Shaping a minibinder against an HxlR family regulator

The starting design is a helical minibinder of 93 residues, set against a transcriptional regulator of the HxlR family. All structures and binding outcomes here are computed, not measured.

Target sequence: MKNFHHAENCPIRDILSRLSSKWAMLILITLDANEVMRFNDLQKSIGDISQRMLSVTLRTLEADGLIGRKAYPEIPPRVEYSLTPRGLSLIPYLEGLVGWALANMPQIMNEREEKVV

Starting binder: DIDEIALALLSYRVAKALRPERGEAFAYLARDDEEGKEEFKALVRRYIRRLAESDPSARDIIAENPGLEEQLVERVYSDWKAALERRLERENQ

Folding the sequences together gives this model.
């Protein structure tokens, strides 16, 4: 039976669920590659993400302390995103996971197709 | 989906490998002409080829996906052009 947790708790399952999002990983990797990006730069670089989904995912990543948001005094304000030290510390693990996927997915997908046929 | 993730990861690896050359790369982009654009893209292609030579998985994925190399070049170009723009804005402030 799972125990009740305070609202500020962020259990490992919840964090891993949020981090396993396709969009969360793409945003983190893209920010590591480009250091600092605006909302529209991120949307263009990722390509197939809606404005709503990008906004929701950025808020989630900021809430988890993985990215920082910086607004500059302009009209309208210019907003930039970058990785925090916590977000940077996560990157090697993402690299490892995706490197494994690149090495294995062609064979996995071929074997899955063969079983279905 | 897998192609988008592969594009992002390979773009990431190329861009990271290219970071020590950022000064040269930004100099090409700052020319704001066709020659500078071509020099930047040539630099990116050199690093894509280095990646393919050192990583058999990357080599195979690029070979198995026609057009992927050009997609990588265009993505890195677009991202770095935007990065130069942001850098110049910070220097003016």
């Amino acid at each position: 039976m799972k125990n009740f947790h305070h609202a500020e708790n962020c259990p490992i399952r919840d964090i891993l669920s949020r981090l396993s999002s396709k969009w969360a990983m793409l945003i983190l990797i893209t920010l590591d590659a480009n250091e600092v990006m605006r909302f529209n730069d991120l949307q263009k670089s990722i390509g197939d993400i809606s404005q709503r989904m990008l906004s929701v995912t950025l808020r989630t990543l900021e809430a988890d302390g993985l990215i920082g948001r910086k607004a500059y005094p302009e009209i309208p304000p210019r907003v930039e995103y970058s990785l925090t030290p916590r977000g940077l510390s996560l990157i090697p693990y993402l690299e490892g996971l995706v490197g494994w996927a690149l090495a294995n997915m062609p064979q996995i997908m071929n074997e899955r197709e063969e079983k279905v046929v | 989906d897998i192609d988008e993730i592969a594009l992002a990861l390979l773009s990431y690896r190329v861009a990271k490998a290219l970071r020590p050359e950022r000064g040269e790369a930004f100099a090409y982009l700052a020319r704001d002409d066709e020659e500078g654009k071509e020099e930047f893209k040539a630099l990116v292609r050199r690093y894509i080829r280095r990646l393919a030579e050192s990583d058999p998985s990357a080599r195979d994925i690029i070979a198995e996906n026609p057009g992927l190399e050009e997609q990588l070049v265009e993505r890195v170009y677009s991202d770095w052009k935007a990065a130069l723009e942001r850098r110049l804005e910070r220097e003016n402030q």

The binder's first helix lays Leu9 against target Val98 and brings Tyr12 and Lys16 to target Asp32 and Glu95. Its fifth helix reaches target Asn34, Arg38, Asp41 and Ser45. Each variant is compared with the parent sequence, the best design so far. Changes are always in the binder, and the partners they contact are in the target.

Should I expect alanine 15 to glutamate, serine 57 to tryptophan and isoleucine 61 to valine to affect predicted binding? Yes, for the worse, so the parent stays. No reliable complex emerges. Shortening Ile61 may weaken its hydrophobic contact with Leu102, and Glu15 would put a negative charge near Asp32, but neither effect is isolated.

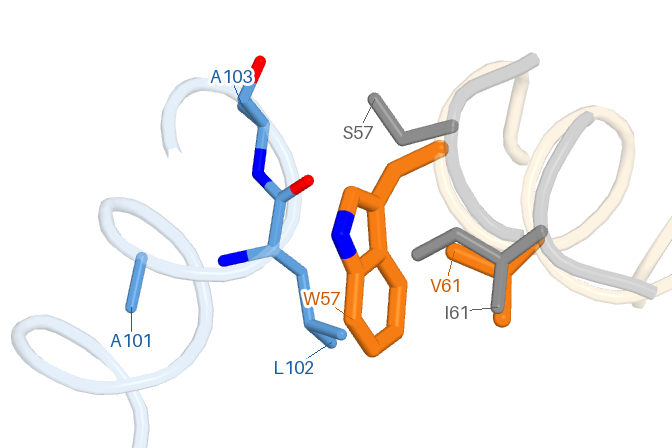
Serine 57 to tryptophan and isoleucine 61 to valine, overlaid on the parent's pose near Leu102 and Ala103, with old side chains gray, new ones orange and target residues blue. Each close-up shows one of several predicted models, with close polar atoms joined by dashes; the text goes by what most predictions agree on, which may be fewer bonds.

Would you keep aspartate 1 to glutamate, leucine 9 to isoleucine and alanine 82 to glycine? It hardly matters: predicted binding doesn't shift, and the parent stays. Ile9 retains Val98 and adds Ile29, Gly82 gives up a faint contact with Asp41, and position 1 has no lasting partner.

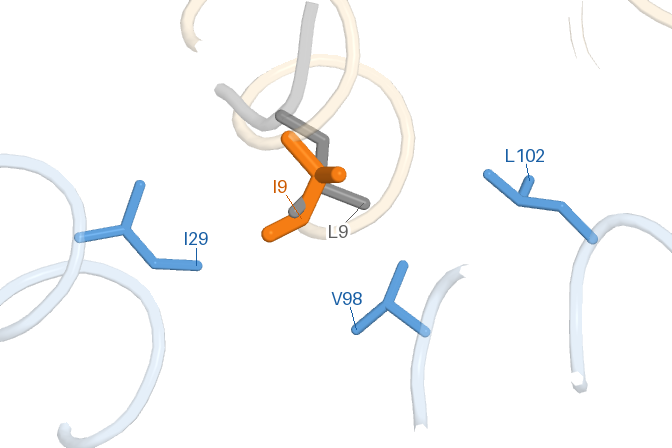
Leucine 9 to isoleucine, with target Ile29, Val98 and Leu102.

Do tyrosine 12 to arginine, serine 57 to tryptophan and arginine 75 to tyrosine leave predicted affinity intact? Yes, and the parent stays. The pose shifts. Arg12 loses Ile29 and Ala33 but turns hydrogen bonds with Asp32 and Glu95 into salt bridges. Trp57 settles against Glu95 and Gly99, while Tyr75 loses the bond to the Ser45 backbone. Gains and losses may cancel.

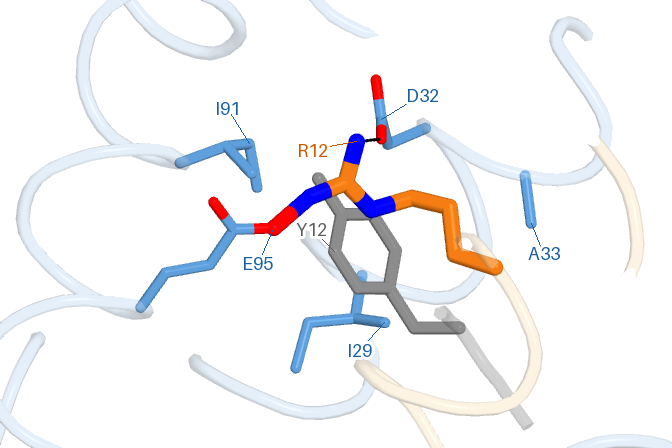
Tyrosine 12 to arginine, with target Ile29, Asp32, Ala33 and Glu95.

For predicted binding, is isoleucine 5 to valine with arginine 13 to tyrosine and arginine 19 to glycine an upgrade or a downgrade? A downgrade, and it is discarded. In the parent, Ile5 and Arg13 only graze the target, while Arg19 bonds to the Asp32 backbone. The variant's placement is too uncertain to show which change matters.

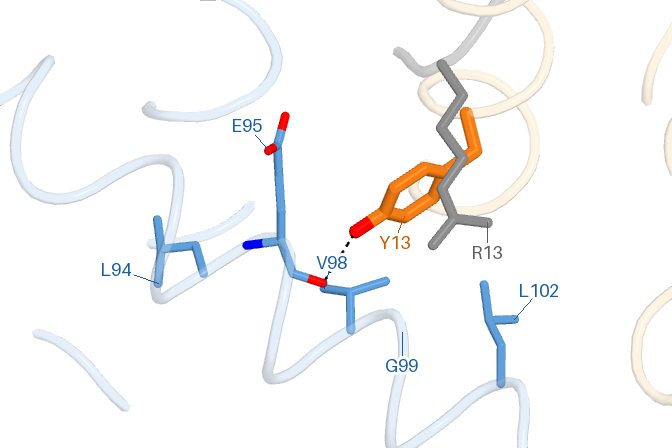
Arginine 13 to tyrosine, with target Glu95, Gly99 and Leu102.

Should I expect glutamate 4 to serine, serine 57 to isoleucine and arginine 90 to methionine to alter predicted binding? No, it holds, and the parent stays. Ser4 gives up a salt bridge with Lys22 but replaces a like-charge encounter with Asp48 by a hydrogen bond, plausibly an even trade. Ile57 rests more fully against Leu102 and Ala103, and position 90 remains marginal.

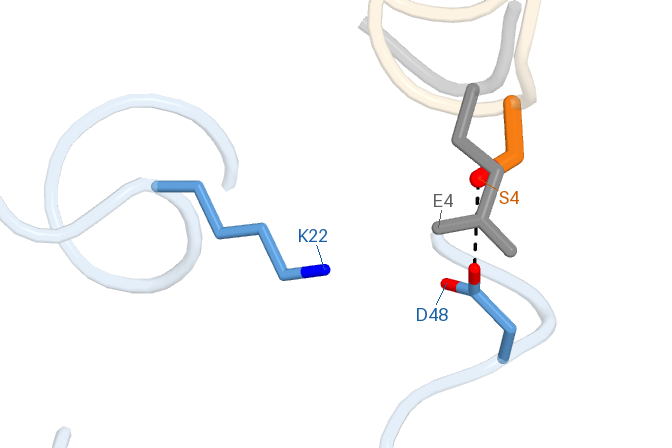
Glutamate 4 to serine, with target Lys22 and Asp48.

Would you keep arginine 19 to asparagine, arginine 75 to valine and arginine 90 to threonine? Drop them; predicted binding suffers. Arg19 and Arg75 reach the backbones of Asp32 and Ser45, and shorter side chains may fall short. With no dependable model of the complex, that remains a guess.

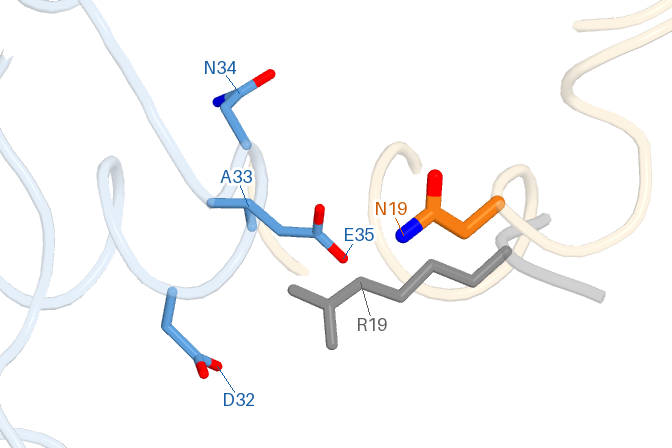
Arginine 19 to asparagine, with target Asp32 and Glu35.

Do arginine 19 to valine, arginine 86 to glutamine and glutamine 93 to tryptophan leave predicted affinity intact? Yes, and the parent stays. Val19 loses the Asp32 backbone. Gln86 lets go of Val36 but lies against Met37 and Arg38, with a hydrogen bond to Asp41 replacing the salt bridge. Trp93 exchanges a bond to Arg78 for contact with Glu74. Neither arginine seems indispensable in this setting.

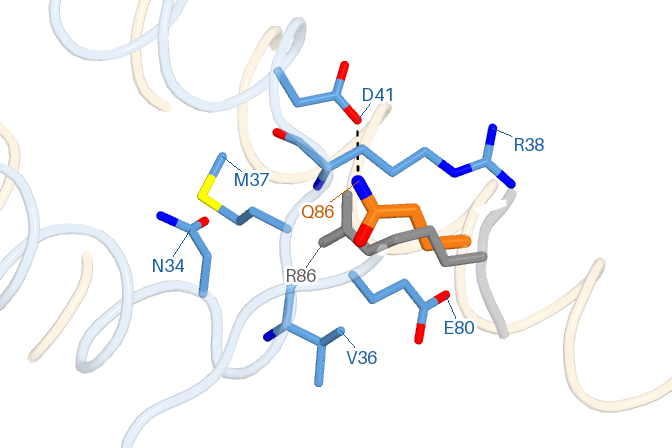
Arginine 86 to glutamine, with target Val36, Met37, Arg38 and Asp41.

Is leucine 7 to arginine with glutamate 69 to alanine and valine 76 to isoleucine a predicted upgrade or downgrade? An upgrade, and it becomes the parent sequence. None of these positions, in the first and fifth helices, holds a target contact before or after. Arg86 newly leans on Arg38, but the contacts don't really explain the gain.

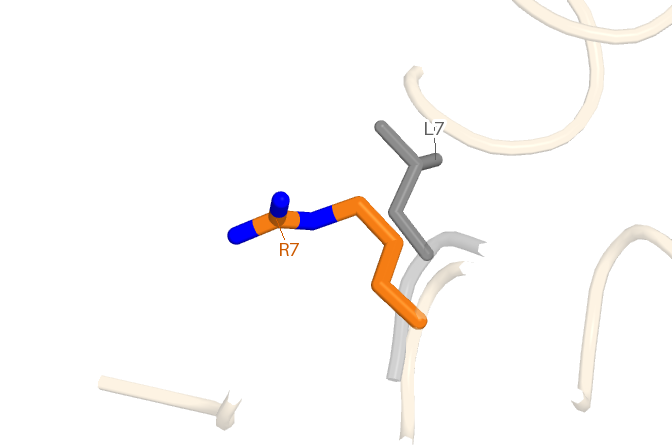
Leucine 7 to arginine, with no target residue near enough to draw.

Should I expect leucine 9 to isoleucine, lysine 16 to glutamate and glutamate 89 to proline to affect predicted binding? Yes, much for the worse, so the parent stays. No credible pose is found. Ile9 was tolerated earlier, which casts suspicion on the others. Glu16 would repel Asp32 where lysine formed a salt bridge, and Pro89 forfeits the bridge to Arg38 and may disrupt the fifth helix.

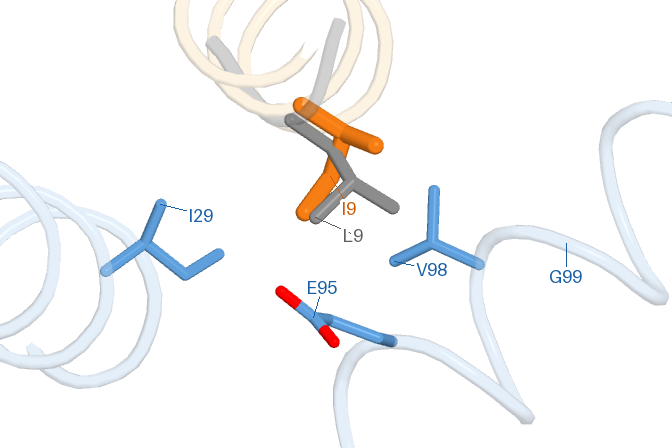
Leucine 9 to isoleucine, with target Ile29, Glu95 and Val98.

Would you keep arginine 22 to phenylalanine and aspartate 79 to glutamate? Drop them; predicted binding suffers. Phe22, in the second helix, cannot replace arginine's salt bridge and merely brushes Glu35. The longer Glu79 still bonds to Ser45 but no longer fits against Asn34. The bridge from Arg90 to Glu80 also goes, and any of these losses could contribute.

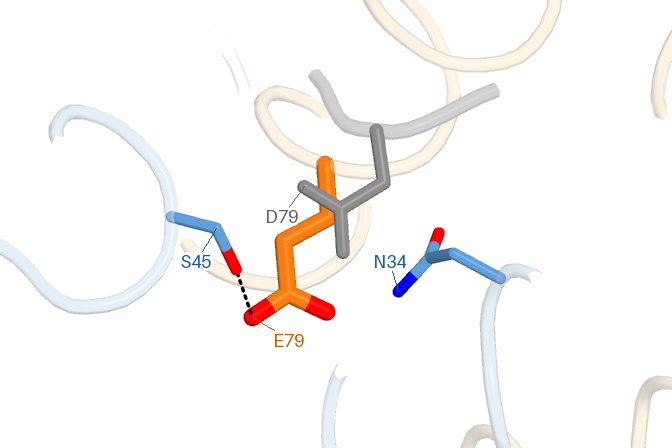
Aspartate 79 to glutamate, with target Asn34 and Ser45.

Do glutamate 4 to lysine, aspartate 79 to asparagine and glutamine 93 to tyrosine leave predicted affinity intact? No, it drops, and the parent stays. Position 4 switches from Lys22 to Asp48, and Tyr93, at the binder's tip, loses hydrogen bonds to Glu74 and Arg78. Asn79, like glutamate before it, keeps Ser45 but loses Asn34, hinting that aspartate fits best.

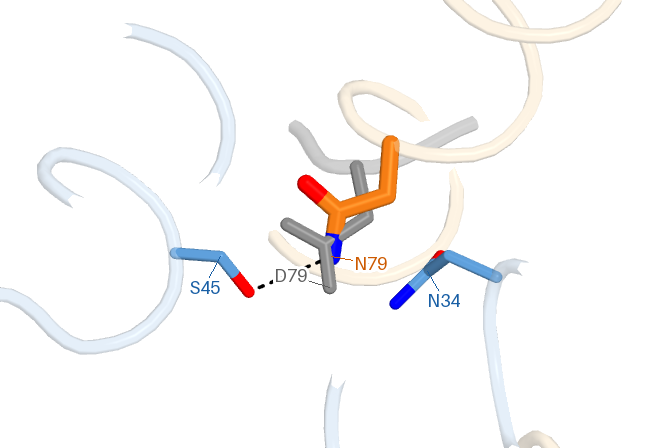
Aspartate 79 to asparagine, with target Asn34 and Ser45.

Is isoleucine 5 to valine with arginine 19 to glycine and serine 57 to glycine a predicted upgrade or downgrade? Neither; it is a sideways move, and the parent stays. The smaller Val5 keeps Lys22 but loses Val98, Gly19 drops the Asp32 backbone bond, and Gly57 skims Leu102 and Pro106. The lost contacts appear expendable in this combination.

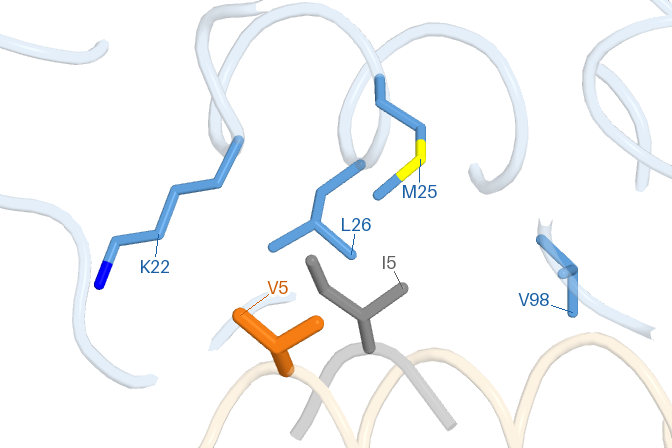
Isoleucine 5 to valine, with target Lys22, Leu26 and Val98.

Should I expect tyrosine 12 to leucine, arginine 22 to leucine and arginine 86 to glutamine to affect predicted binding? Yes, sharply for the worse, so the parent stays. The binder finds no convincing placement. Gln86 was tolerated before, so the leucines are likelier causes. Unlike tyrosine or arginine, Leu12 cannot hydrogen bond to Asp32 and Glu95, and Leu22 cannot pair with Glu35.

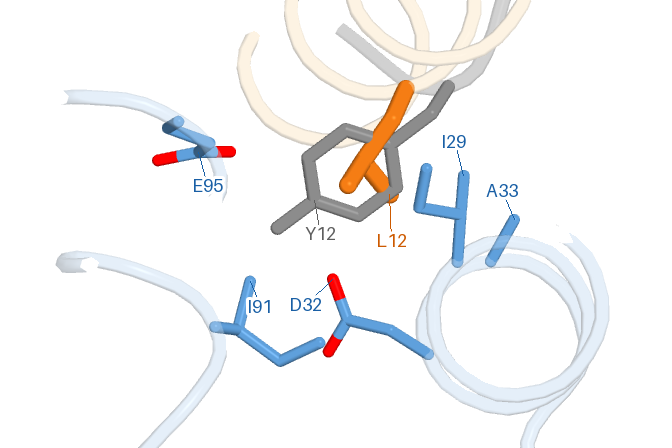
Tyrosine 12 to leucine, with target Ile29, Asp32, Ala33 and Glu95.

Would you keep serine 11 to glutamine, serine 57 to glycine and aspartate 60 to arginine? Keep them; predicted binding improves greatly, giving a new parent sequence. Two previously idle positions now reach the target: Gln11 hydrogen bonds to Ser45, and Arg60, in the fourth helix, lies against Pro106. Arg7 also gains a bond to the Ile46 backbone. Gly57 makes only light contact, so the longer side chains probably matter more, though none is tested alone.

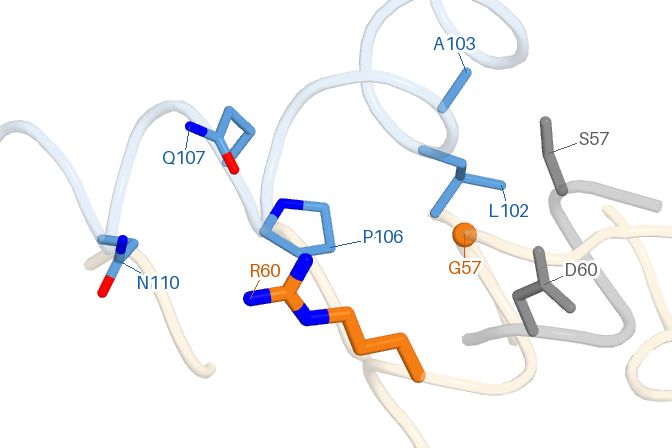
Serine 57 to glycine and aspartate 60 to arginine, with target Leu102, Pro106 and Gln107.

Do arginine 19 to glycine and glutamate 89 to aspartate leave predicted affinity intact? No, it falls steeply, and the parent stays. Asp89 preserves the salt bridge to Arg38, whereas Gly19 loses all steady contact. In this parent, Arg19 bonds to the backbones of Asp32 and Ala33 and also bridges to Glu35. That larger role may explain why a once tolerated change now seems costly.

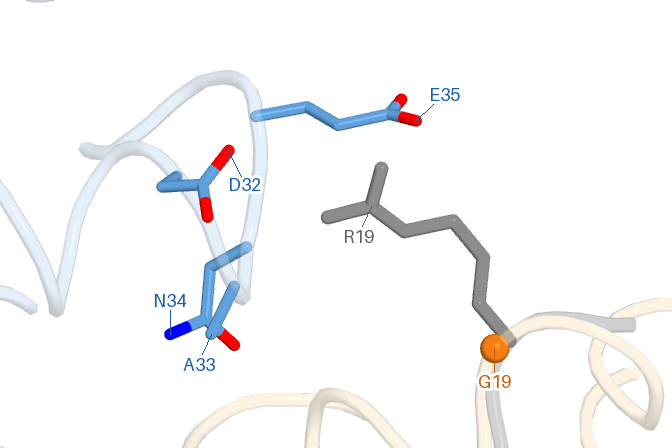
Arginine 19 to glycine, with target Asp32, Ala33 and Glu35.

Is leucine 9 to phenylalanine with arginine 75 to tyrosine a predicted upgrade or downgrade? A downgrade, and it is discarded. Phe9 adds Glu95 and Gly99 to leucine's Val98 and Leu102, but Ala6 loses Met105, Leu10 loses Leu102, and Lys16 loses its bridge to Glu95. The ring may be wedging the first helix away. Tyr75 rests on Ser45 but gives up backbone bonds to Lys44 and Ser45.

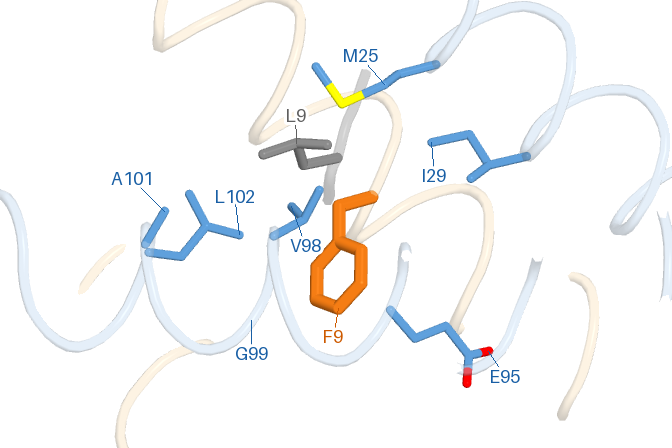
Leucine 9 to phenylalanine, with target Glu95, Val98, Gly99 and Leu102.

Should I expect alanine 8 to valine and alanine 15 to threonine to affect predicted binding? Yes, for the better, and both are carried forward. Where the alanines only grazed the target, Val8 nestles against Leu26 and Ile46, and Thr15 against Ala33. Lys16 and Arg19 add contact with Ala33 and Glu35, although Arg75 loses its Ser45 bond. Modestly larger side chains seem to fill gaps along the first helix.

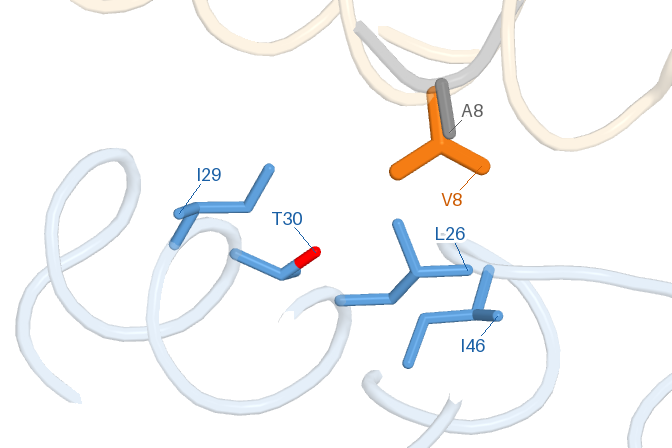
Alanine 8 to valine, with target Leu26, Ile29 and Ile46.

This variant is the best overall, with a confidently modelled interface and far better predicted binding than the start. It carries Arg7, Val8, Gln11, Thr15, Gly57, Arg60, Ala69 and Ile76.

Final binder: DIDEIARVLLQYRVTKALRPERGEAFAYLARDDEEGKEEFKALVRRYIRRLAESDPGARRIIAENPGLAEQLVERIYSDWKAALERRLERENQ

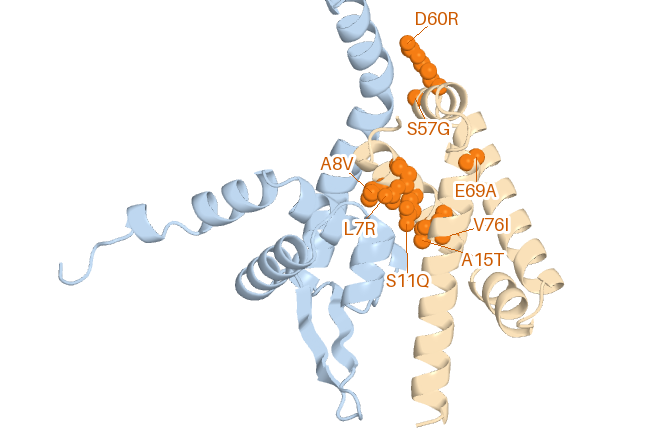
The final complex, with the target pale blue, the binder pale orange and side chains that differ from the start as orange spheres.

What does this target want from a binder? The predictions favor a first helix with modest aliphatic side chains at 8 and 9, meeting target Leu26, Ile46, Val98 and Leu102, and a small threonine at 15 against Ala33. Target Asp32, Glu35 and Glu95 call for hydrogen-bond donors and positive charge: tyrosine or arginine at 12, lysine at 16, and arginines at 19 and 22. Long polar side chains at 7 and 11 reach the target around Ser45, while Arg60 and Ile61 cover Pro106 and Leu102. On the fifth helix, the predictions favor Asp79 beside target Asn34 and Ser45, and Glu89 opposite Arg38.

They disfavor a bulky ring at 9, a purely hydrophobic residue at 12 or 22, an acid at 16, proline at 89, and removing Arg19 once it engages Glu35. Because every variant combines changes, each preference for a single position remains an inference.